The binder covers a patch of a DUF3630 family protein from Colwellia where helices, loops and short stretches of strand meet, mixing charged side chains with hydrophobic ones.

The target sequence: MSKNNPFIITKAELFDNQLLFSYQKQWFQEDIETLSTDVFSKLAEFTIIEKIQGADRENIRFSWEKRHFILNFDCYSQSCWIEGGDQQSTELIPDLVKSFELVD

The starting nanobody (VHH): QVQLQESGGGLVQAGGSLRLSCTVSGRTDDTIYSGWFRQAAGKGREFVAAMFRSTGSTYHTDSVKGRFTISKDSAKNTMYLQMNSLKPEDTAVYYCAHLRAGGRLRRPEYYANWGQGTQVTVSS

Structure prediction before any mutation:
């Protein structure tokens, strides 16, 4: 159940061929599972391939529309972004952004 | 404002074929998935097929896989559902719609801009 998620995406934007997310409040490493679950909930279909956890960051590789992407969290910089795993996947980032358009 | 219009329904014998059309009118459409649903009498809307607009990737429910083909003609702003080897259980009103941002592909509650529907009746 995601109804107790206190983290709201305030902006999802295309920048430097990546999809950047901004959140309304500060988040920490223990929040990443909640944040990532919310991000993936916006995709029509997806498959998580692997998760790599570091000290203050996490990288989650996933597939969407037969392409590969990496969802990244960096707690120190408060950064959250998706990048393509290769050139062909990066070309779909503009479409991926549309999954996160804020709707009233 | 986006409006969808289905056409091509009719009465057909089991084993026959029919091609449905979904024509978009109005403003440029920015959705990333378009889908076909159907509704048999007394039932809810059931997912039939969908297409990812950018690459043309297609998705079908199991009961129509291999028999139905979804395609598009971008020049005519038209999506098609080619239905082959029709069975009486395919009888339904068929609808096209656009998936809203953040929605699930196979769930009708996440779709919008529904057309009026076109009746397909398959006799045995």
């Amino acid at each position: 159940m995601s109804k107790n998620n206190p983290f709201i995406i305030t902006k999802a934007e295309l920048f430097d061929n990546q999809l950047l997310f901004s959140y309304q409040k500060q988040w920490f490493q223990e929040d990443i599972e909640t944040l990532s679950t919310d991000v993936f909930s916006k995709l029509a279909e997806f498959t998580i391939i692997e998760k790599i956890q570091g000290a203050d960051r996490e990288n989650i590789r996933f597939s969407w529309e037969k392409r590969h992407f990496i969802l990244n969290f960096d707690c120190y910089s408060q950064s959250c972004w998706i990048e393509g795993g290769d050139q062909q996947s990066t070309e779909l980032i503009p479409d991926l952004v549309k999954s996160f358009e804020l709707v009233d | 404002q986006v409006q969808l219009q289905e056409s091509g329904g009719g009465l057909v014998q089991a084993g026959g074929s029919l091609r449905l059309s979904c024509t978009v009118s109005g403003r440029t459409d920015d959705t990333i998935y378009s889908g076909w649903f159907r509704q048999a009498a007394g039932k809810g809307r059931e997912f039939v097929a969908a297409m990812f607009r950018s690459t043309g990737s297609t998705y079908h429910t199991d009961s129509v896989k291999g028999r139905f083909t979804i395609s598009k003609d971008s020049a005519k702003n038209t999506m098609y559902l080619q239905m082959n080897s029709l069975k009486p259980e395919d009888t339904a009103v068929y609808y096209c719609a656009h998936l809203r941002a953040g929605g699930r592909l196979r769930r009708p509650e996440y779709y919008a801009n529904w057309g009026q529907g076109t009746q397909v009746t398959v006799s045995s």

Numbering is sequential along each chain, not an antibody scheme. All structures and all verdicts on binding here come from computation, not from experiments. Each step alters the best design so far, called the reference, and is compared with it.

## Histidine at 59

What does Y59H do, given that the binder's Tyr59 in CDR2 hydrogen-bonds to the target's Glu65? The change is predicted to be beneficial and enters the reference. His59 keeps that bond, although the binder's Thr55 loses contact with the target's Leu92. A shorter polar ring may reach the carboxylate more comfortably.

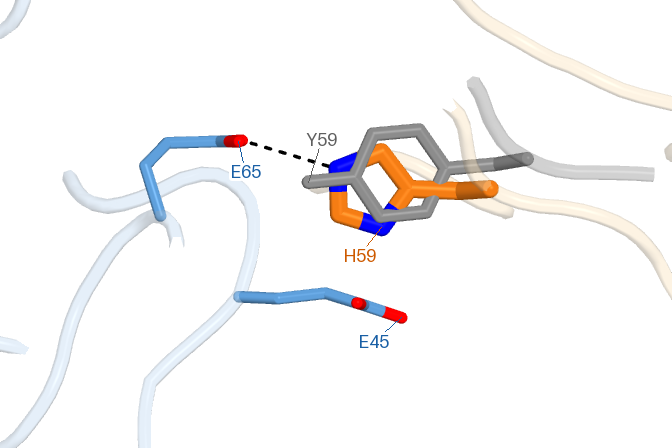
Y59H beside target Glu45 and Glu65, with the old side chain gray, the new one orange and the target's residues blue. Dashes in these pictures mark polar contacts in a single prediction; a bond that most other predictions lack is treated as absent in the text.

## Tyrosine at 101

In CDR3, Ala101 only grazes the target's Lys98, Ser99 and Glu101. How does A101Y fare? Computed binding goes down, so alanine stays. The ring rests against target Glu101 and Val103, and binder Thr55 regains its contact, but binder Arg104 loses its hydrogen bond to the backbone of target Leu43. The added bulk may displace the loop.

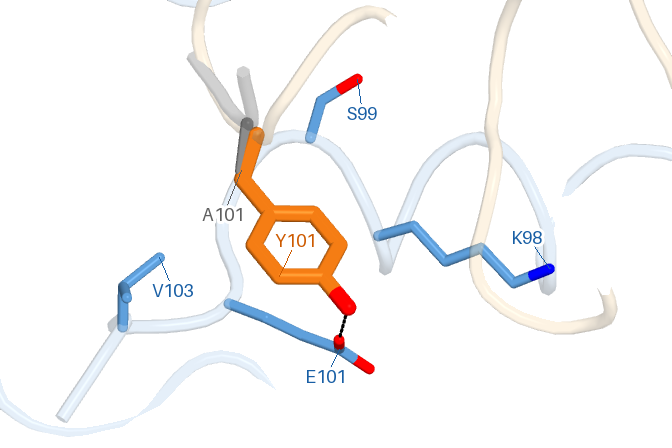
A101Y with target Lys98, Ser99, Glu101 and Val103.

## Tyrosine at 102

What follows from G102Y, at a CDR3 glycine that makes a backbone-to-backbone hydrogen bond with target Ser99? It is predicted to be strongly deleterious and is discarded. Tyr102 meets target Leu102, but both the Ser99 bond and binder Arg104's bond to Leu43 disappear. Glycine probably allows a close backbone approach that a large ring prevents.

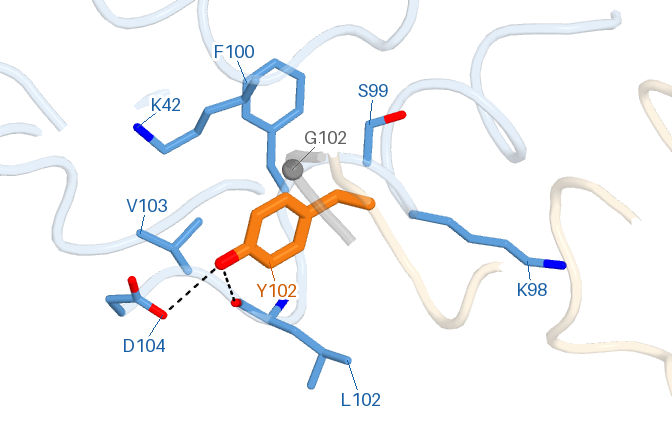
G102Y near target Lys98, Ser99, Leu102 and Val103.

## Proline and lysine in CDR3

Binder Gly103 brushes the target's Lys42, Leu43 and Ala44, while Arg104 bonds to the Leu43 backbone. What comes of G103P/R104K? Computed binding falls sharply, and the pair is dropped. The variant cannot be placed reliably on the target. Proline restricts the backbone and lysine has fewer hydrogen-bond donors than arginine, so either could be responsible.

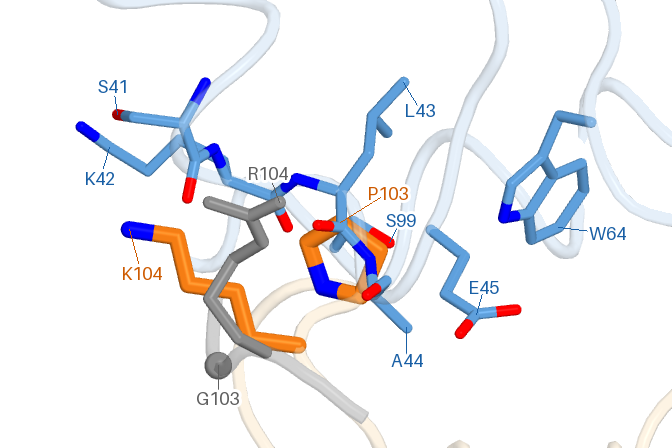
G103P/R104K laid onto the reference pose, near target Lys42, Leu43 and Ala44.

## Leucine at 32

Ile32 in CDR1 lies against target Lys98. Does I32L, which merely moves a branch in the side chain, matter? It is predicted to be helpful and is carried forward. Leu32 touches both Asp95 and Lys98, binder Asp30 gains packing and a salt bridge with Lys98, and binder Thr55 returns to target Leu92. Branching farther from the backbone seems to fit this helix better.

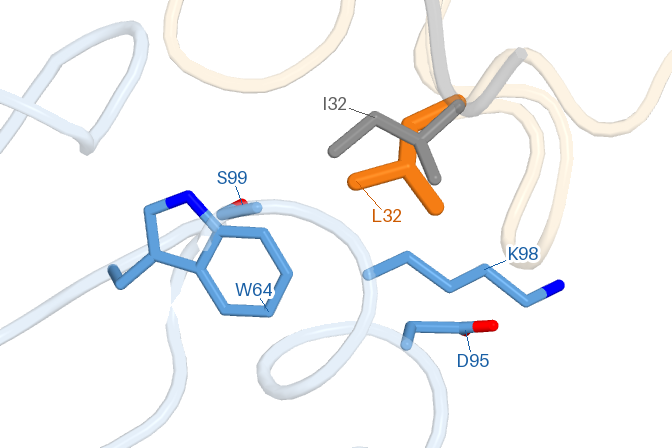
I32L with target Trp64, Asp95, Lys98 and Ser99.

## Positions 33 and 59

Tyr33 in CDR1 contacts target Ala44 and Glu65 and hydrogen-bonds to Trp64 and Glu65; the binder's His59 also bonds to Glu65. What is the effect of Y33F/H59N? The pair is predicted to be very harmful and is rejected. No dependable binding arrangement emerges. Removing a hydroxyl and shortening another donor may leave Glu65 short of partners, though the two effects cannot be separated.

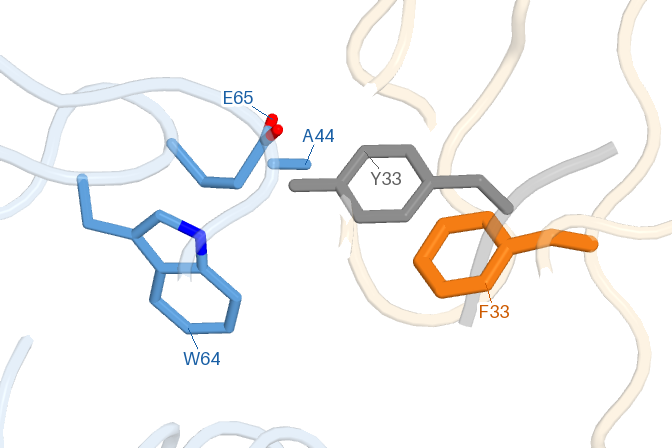
Y33F laid onto the reference pose, beside target Ala44, Trp64 and Glu65.

## Positions 32 and 52

How does the interface respond to L32I/F52K? Binder Leu32 touches Asp95 and Lys98, and Phe52 in CDR2 nestles among the target's Trp64, Glu65, Leu92 and Asp95. Computed binding drops steeply, leaving the reference unchanged. The binder's position becomes uncertain. Since earlier designs dock with Ile32, suspicion falls mainly on placing a charged lysine against tryptophan and leucine, though that change is not tested alone.

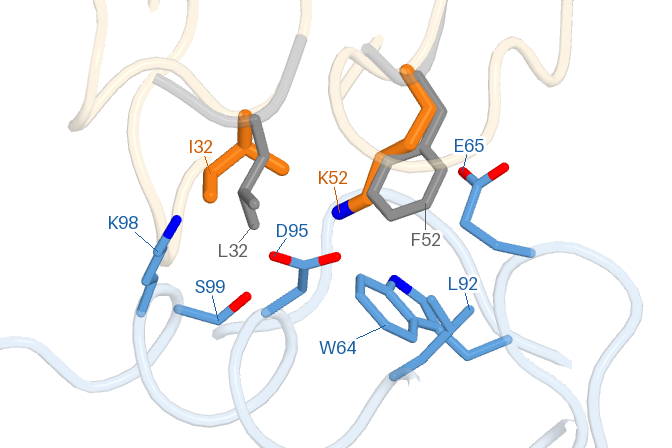
L32I/F52K laid onto the reference pose, with target Trp64, Leu92, Asp95 and Lys98.

## Arginine at 55

Thr55 in CDR2 leans on target Leu92. Where does T55R lead? It is predicted to be deleterious, and threonine remains. Arg55 keeps the Leu92 contact and adds a hydrogen bond to the backbone of target Glu91, but binder Asp30 loses its packing and salt bridge with Lys98. Accommodating the long side chain may cost more than the new bond repays.

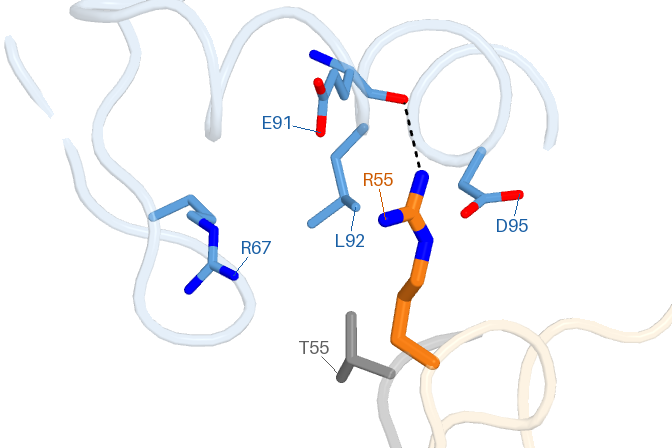
T55R near target Arg67, Glu91, Leu92 and Asp95.

## Serine at 112

Ala112 in CDR3 has no lasting contact with the target. Does A112S make a difference? Computed binding goes down, and the change is set aside. Ser112 also stays clear of the target, yet binder Asp30 loses its hold on Lys98. Local contacts do not explain this; an indirect effect on loop shape is possible.

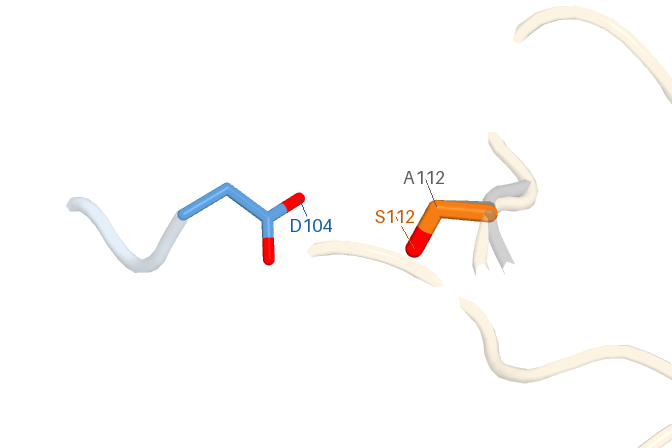
A112S with target Asp104.

## Tyrosine at 32

What happens with L32Y, where the binder's leucine sits against target Asp95 and Lys98? The change is predicted to be harmful, so leucine is retained. Tyr32 touches Lys98 and Ser99 and hydrogen-bonds to the latter, but gives up Asp95. Binder Phe52 and Thr55 both leave Leu92, and Asp30 stops packing against Lys98. The ring may be too large, pushing its neighbors off the helix.

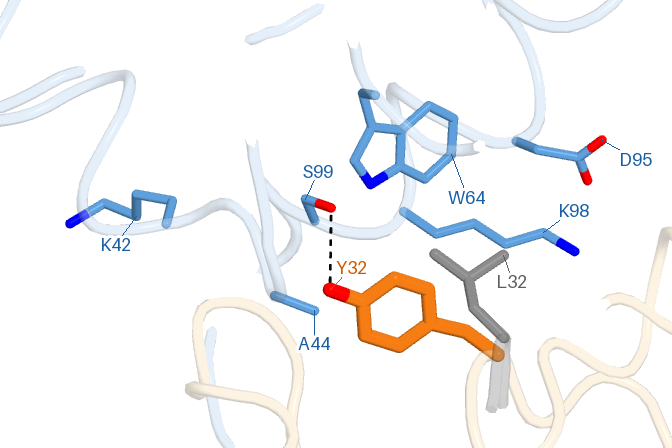
L32Y with target Asp95, Lys98 and Ser99.

## Glutamate and serine in CDR3

In the reference, binder Gly102 bonds to the Ser99 backbone, while Arg104 now only skims target Ser41, Leu43, Ala44 and Phe46. What does G102E/R104S bring? Computed binding goes down a long way, and neither change is kept. Glu102 touches Ser99 without the backbone bond, and Ser104 just brushes Ala44. Binder Ala101 gains target Val103, but the Asp30–Lys98 pairing and Tyr33's bond to Trp64 vanish. Losing glycine plausibly unsettles the loop, though losing arginine may contribute.

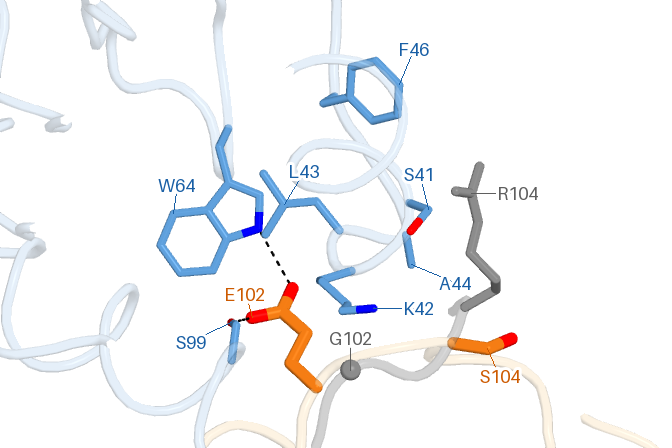
G102E/R104S near target Ser41, Leu43, Ala44 and Ser99.

## Positions 105 and 110

Leu105 in CDR3 lies against target Ala44 and Glu45 and shares a backbone hydrogen bond with Ala44, whereas binder Tyr110 makes no persistent contact. How does L105F/Y110P turn out? Computed binding goes up, and this becomes the reference. Phe105 covers the same residues without the backbone bond, and Pro110 grazes target Val103.

New backbone bonds join binder Gly102 to Lys98 and Gly103 to Ala44, and His59 gains a hydrogen bond to Glu45. Asp30's pairing with Lys98 and Tyr33's contact with Ala44 are lost, so neither appears essential. A broader side chain or a stiffer loop may reseat CDR3, but neither change can be credited alone.

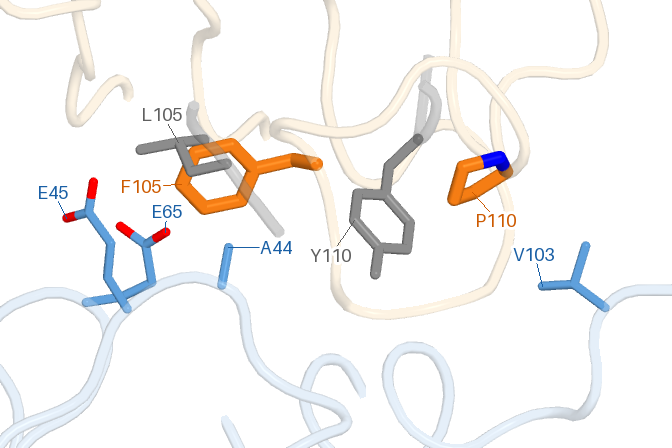
L105F/Y110P with target Ala44, Glu45, Glu65 and Val103.

## Positions 30 and 102

Asp30 in CDR1 now scarcely reaches target Lys98, whose backbone bonds to binder Gly102. What is the result of D30L/G102D? It is predicted to be deleterious and is not adopted. Leu30 makes a backbone hydrogen bond to Lys98, Asp102 bonds to the backbones of Lys98 and Glu101, and binder Ala101 meets Glu101. However, binder Arg104 loses the bond it now has to the backbone of target Ser41 and moves away from Lys42. A side chain at 102 may again disturb the loop, although Leu30's share is unknown.

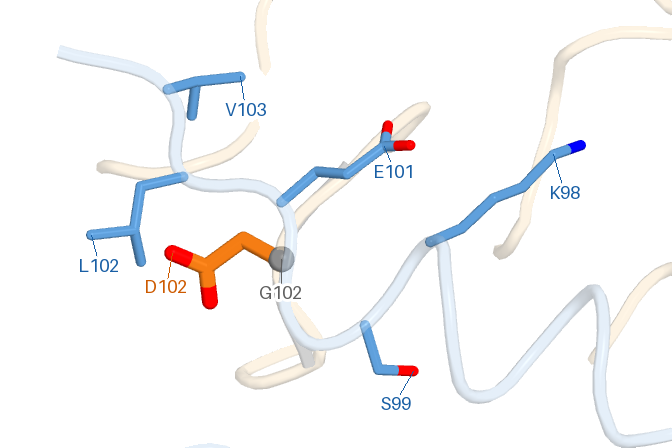
G102D with target Lys98, Ser99, Glu101 and Leu102.

## Threonine at 57

Ser57 in CDR2 hydrogen-bonds to target Glu65. What does the extra methyl group of S57T do? It is predicted to be neutral, and the reference keeps serine. Thr57 trades the bond for contact with target Lys66, while binder Arg104 moves away from the similarly charged Lys42. These gains and losses may roughly cancel.

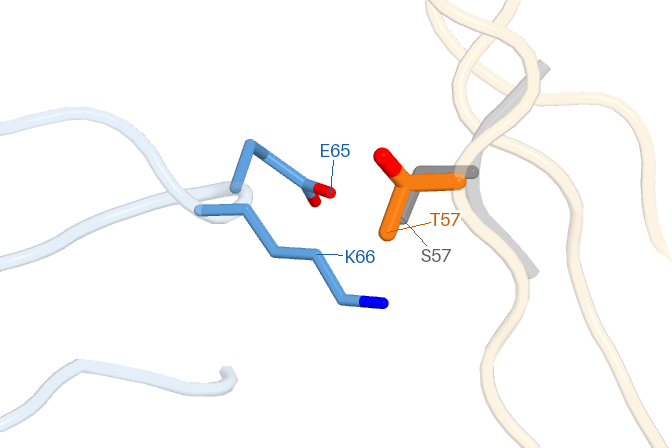
S57T beside target Glu65 and Lys66.

## Two tyrosines in CDR2

What about F52Y/S57Y, with binder Phe52 set among Trp64, Glu65, Leu92 and Asp95, and Ser57 bonded to Glu65? The pair is predicted to be severely harmful and is abandoned. The model finds no trustworthy placement. A hydroxyl may not fit the site around 52, or a ring may crowd 57, where the much smaller threonine is tolerated.

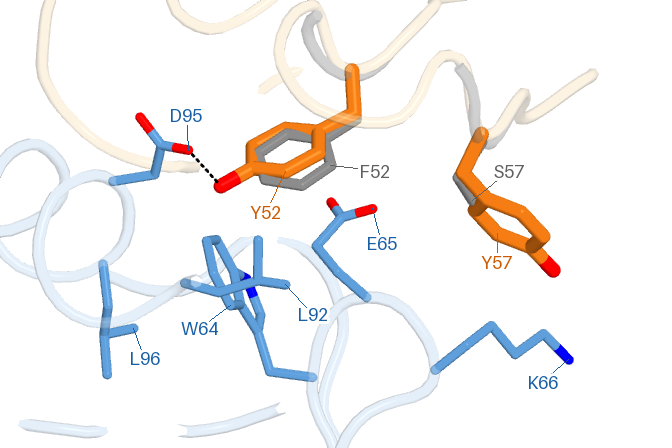
F52Y/S57Y laid onto the reference pose, near target Trp64, Glu65, Lys66 and Leu92.

## Asparagine and glutamate in CDR3

Binder Gly103 makes backbone bonds with target Ala44 and Ser99. Arg104 bonds to the Ser41 backbone and lies against Lys42, another positive residue. How does G103N/R104E play out? Computed binding falls heavily, so the reference stands. Asn103 touches Leu43 and bonds to Ser99, but Glu104 finds no stable partner. The binder shifts, its His59 losing Glu45 and its Arg106 losing Ala44. Any benefit from reversing the charge seems outweighed by the loss of glycine, arginine or both.

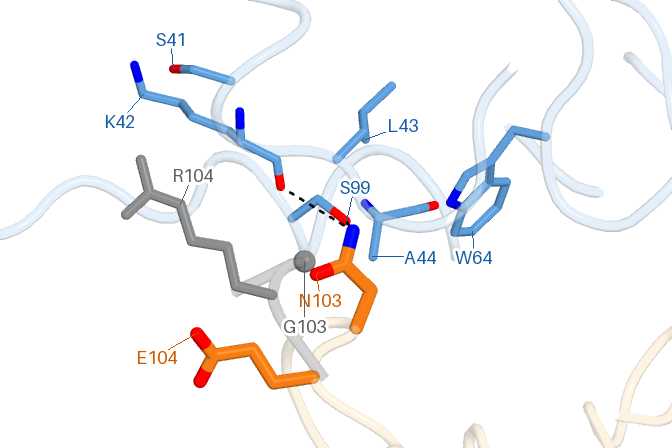
G103N/R104E with target Ser41, Lys42, Ala44 and Ser99.

## Phenylalanine at 29

Asp29 in CDR1 makes only glancing contact with target Lys98. What does D29F do there? Computed binding goes down, and aspartate stays. Phe29 has no consistent target contact, and binder Arg104 loses its Ser41 bond and its closeness to Lys42. Removing a negative charge near Lys98 may matter, but the contacts give no clear explanation.

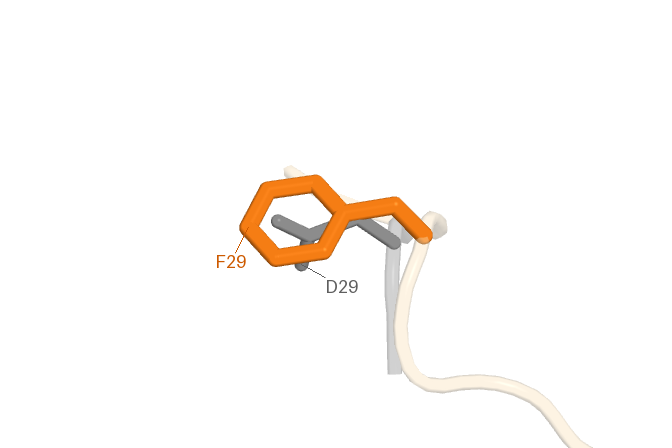
D29F, with no target residue close enough to be drawn.

## What this target wants

The best design carries I32L/Y59H/L105F/Y110P and is predicted to bind far better than the start, with a confidently modelled interface.

Its sequence: QVQLQESGGGLVQAGGSLRLSCTVSGRTDDTLYSGWFRQAAGKGREFVAAMFRSTGSTHHTDSVKGRFTISKDSAKNTMYLQMNSLKPEDTAVYYCAHLRAGGRFRRPEPYANWGQGTQVTVSS

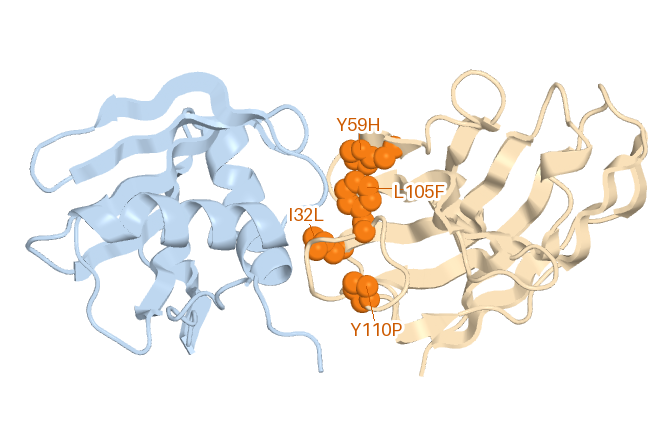
The whole final complex, with the target pale blue, the binder pale orange and side chains that differ from the start as orange spheres.

The predictions favor leucine at binder position 32, against target Asp95 and Lys98, and phenylalanine at 52, among Trp64, Glu65, Leu92 and Asp95. Beside them, Ser54 bonds to Asp95 and the compact Thr55 covers Leu92. The target's Glu65 is met by hydrogen-bond donors at 33, 57 and 59, with histidine preferred to tyrosine at 59 and threonine an even trade at 57.

In CDR3, they favor glycines at 102 and 103, whose backbones bond to target Lys98, Ala44 and Ser99. Arg104 reaches the Ser41 backbone, Phe105 covers Ala44 and Glu45 in a design that also has Pro110, and Arg106 forms a salt bridge with Glu45.

They argue against bulky rings at 29, 32, 101 and 102, arginine at 55 and serine at 112. Replacing Tyr33, Phe52, Gly103 or Arg104 also looks risky, though that evidence comes only from paired changes. On this surface, a new contact often comes at the price of existing ones, so each change is best judged across the whole modelled interface.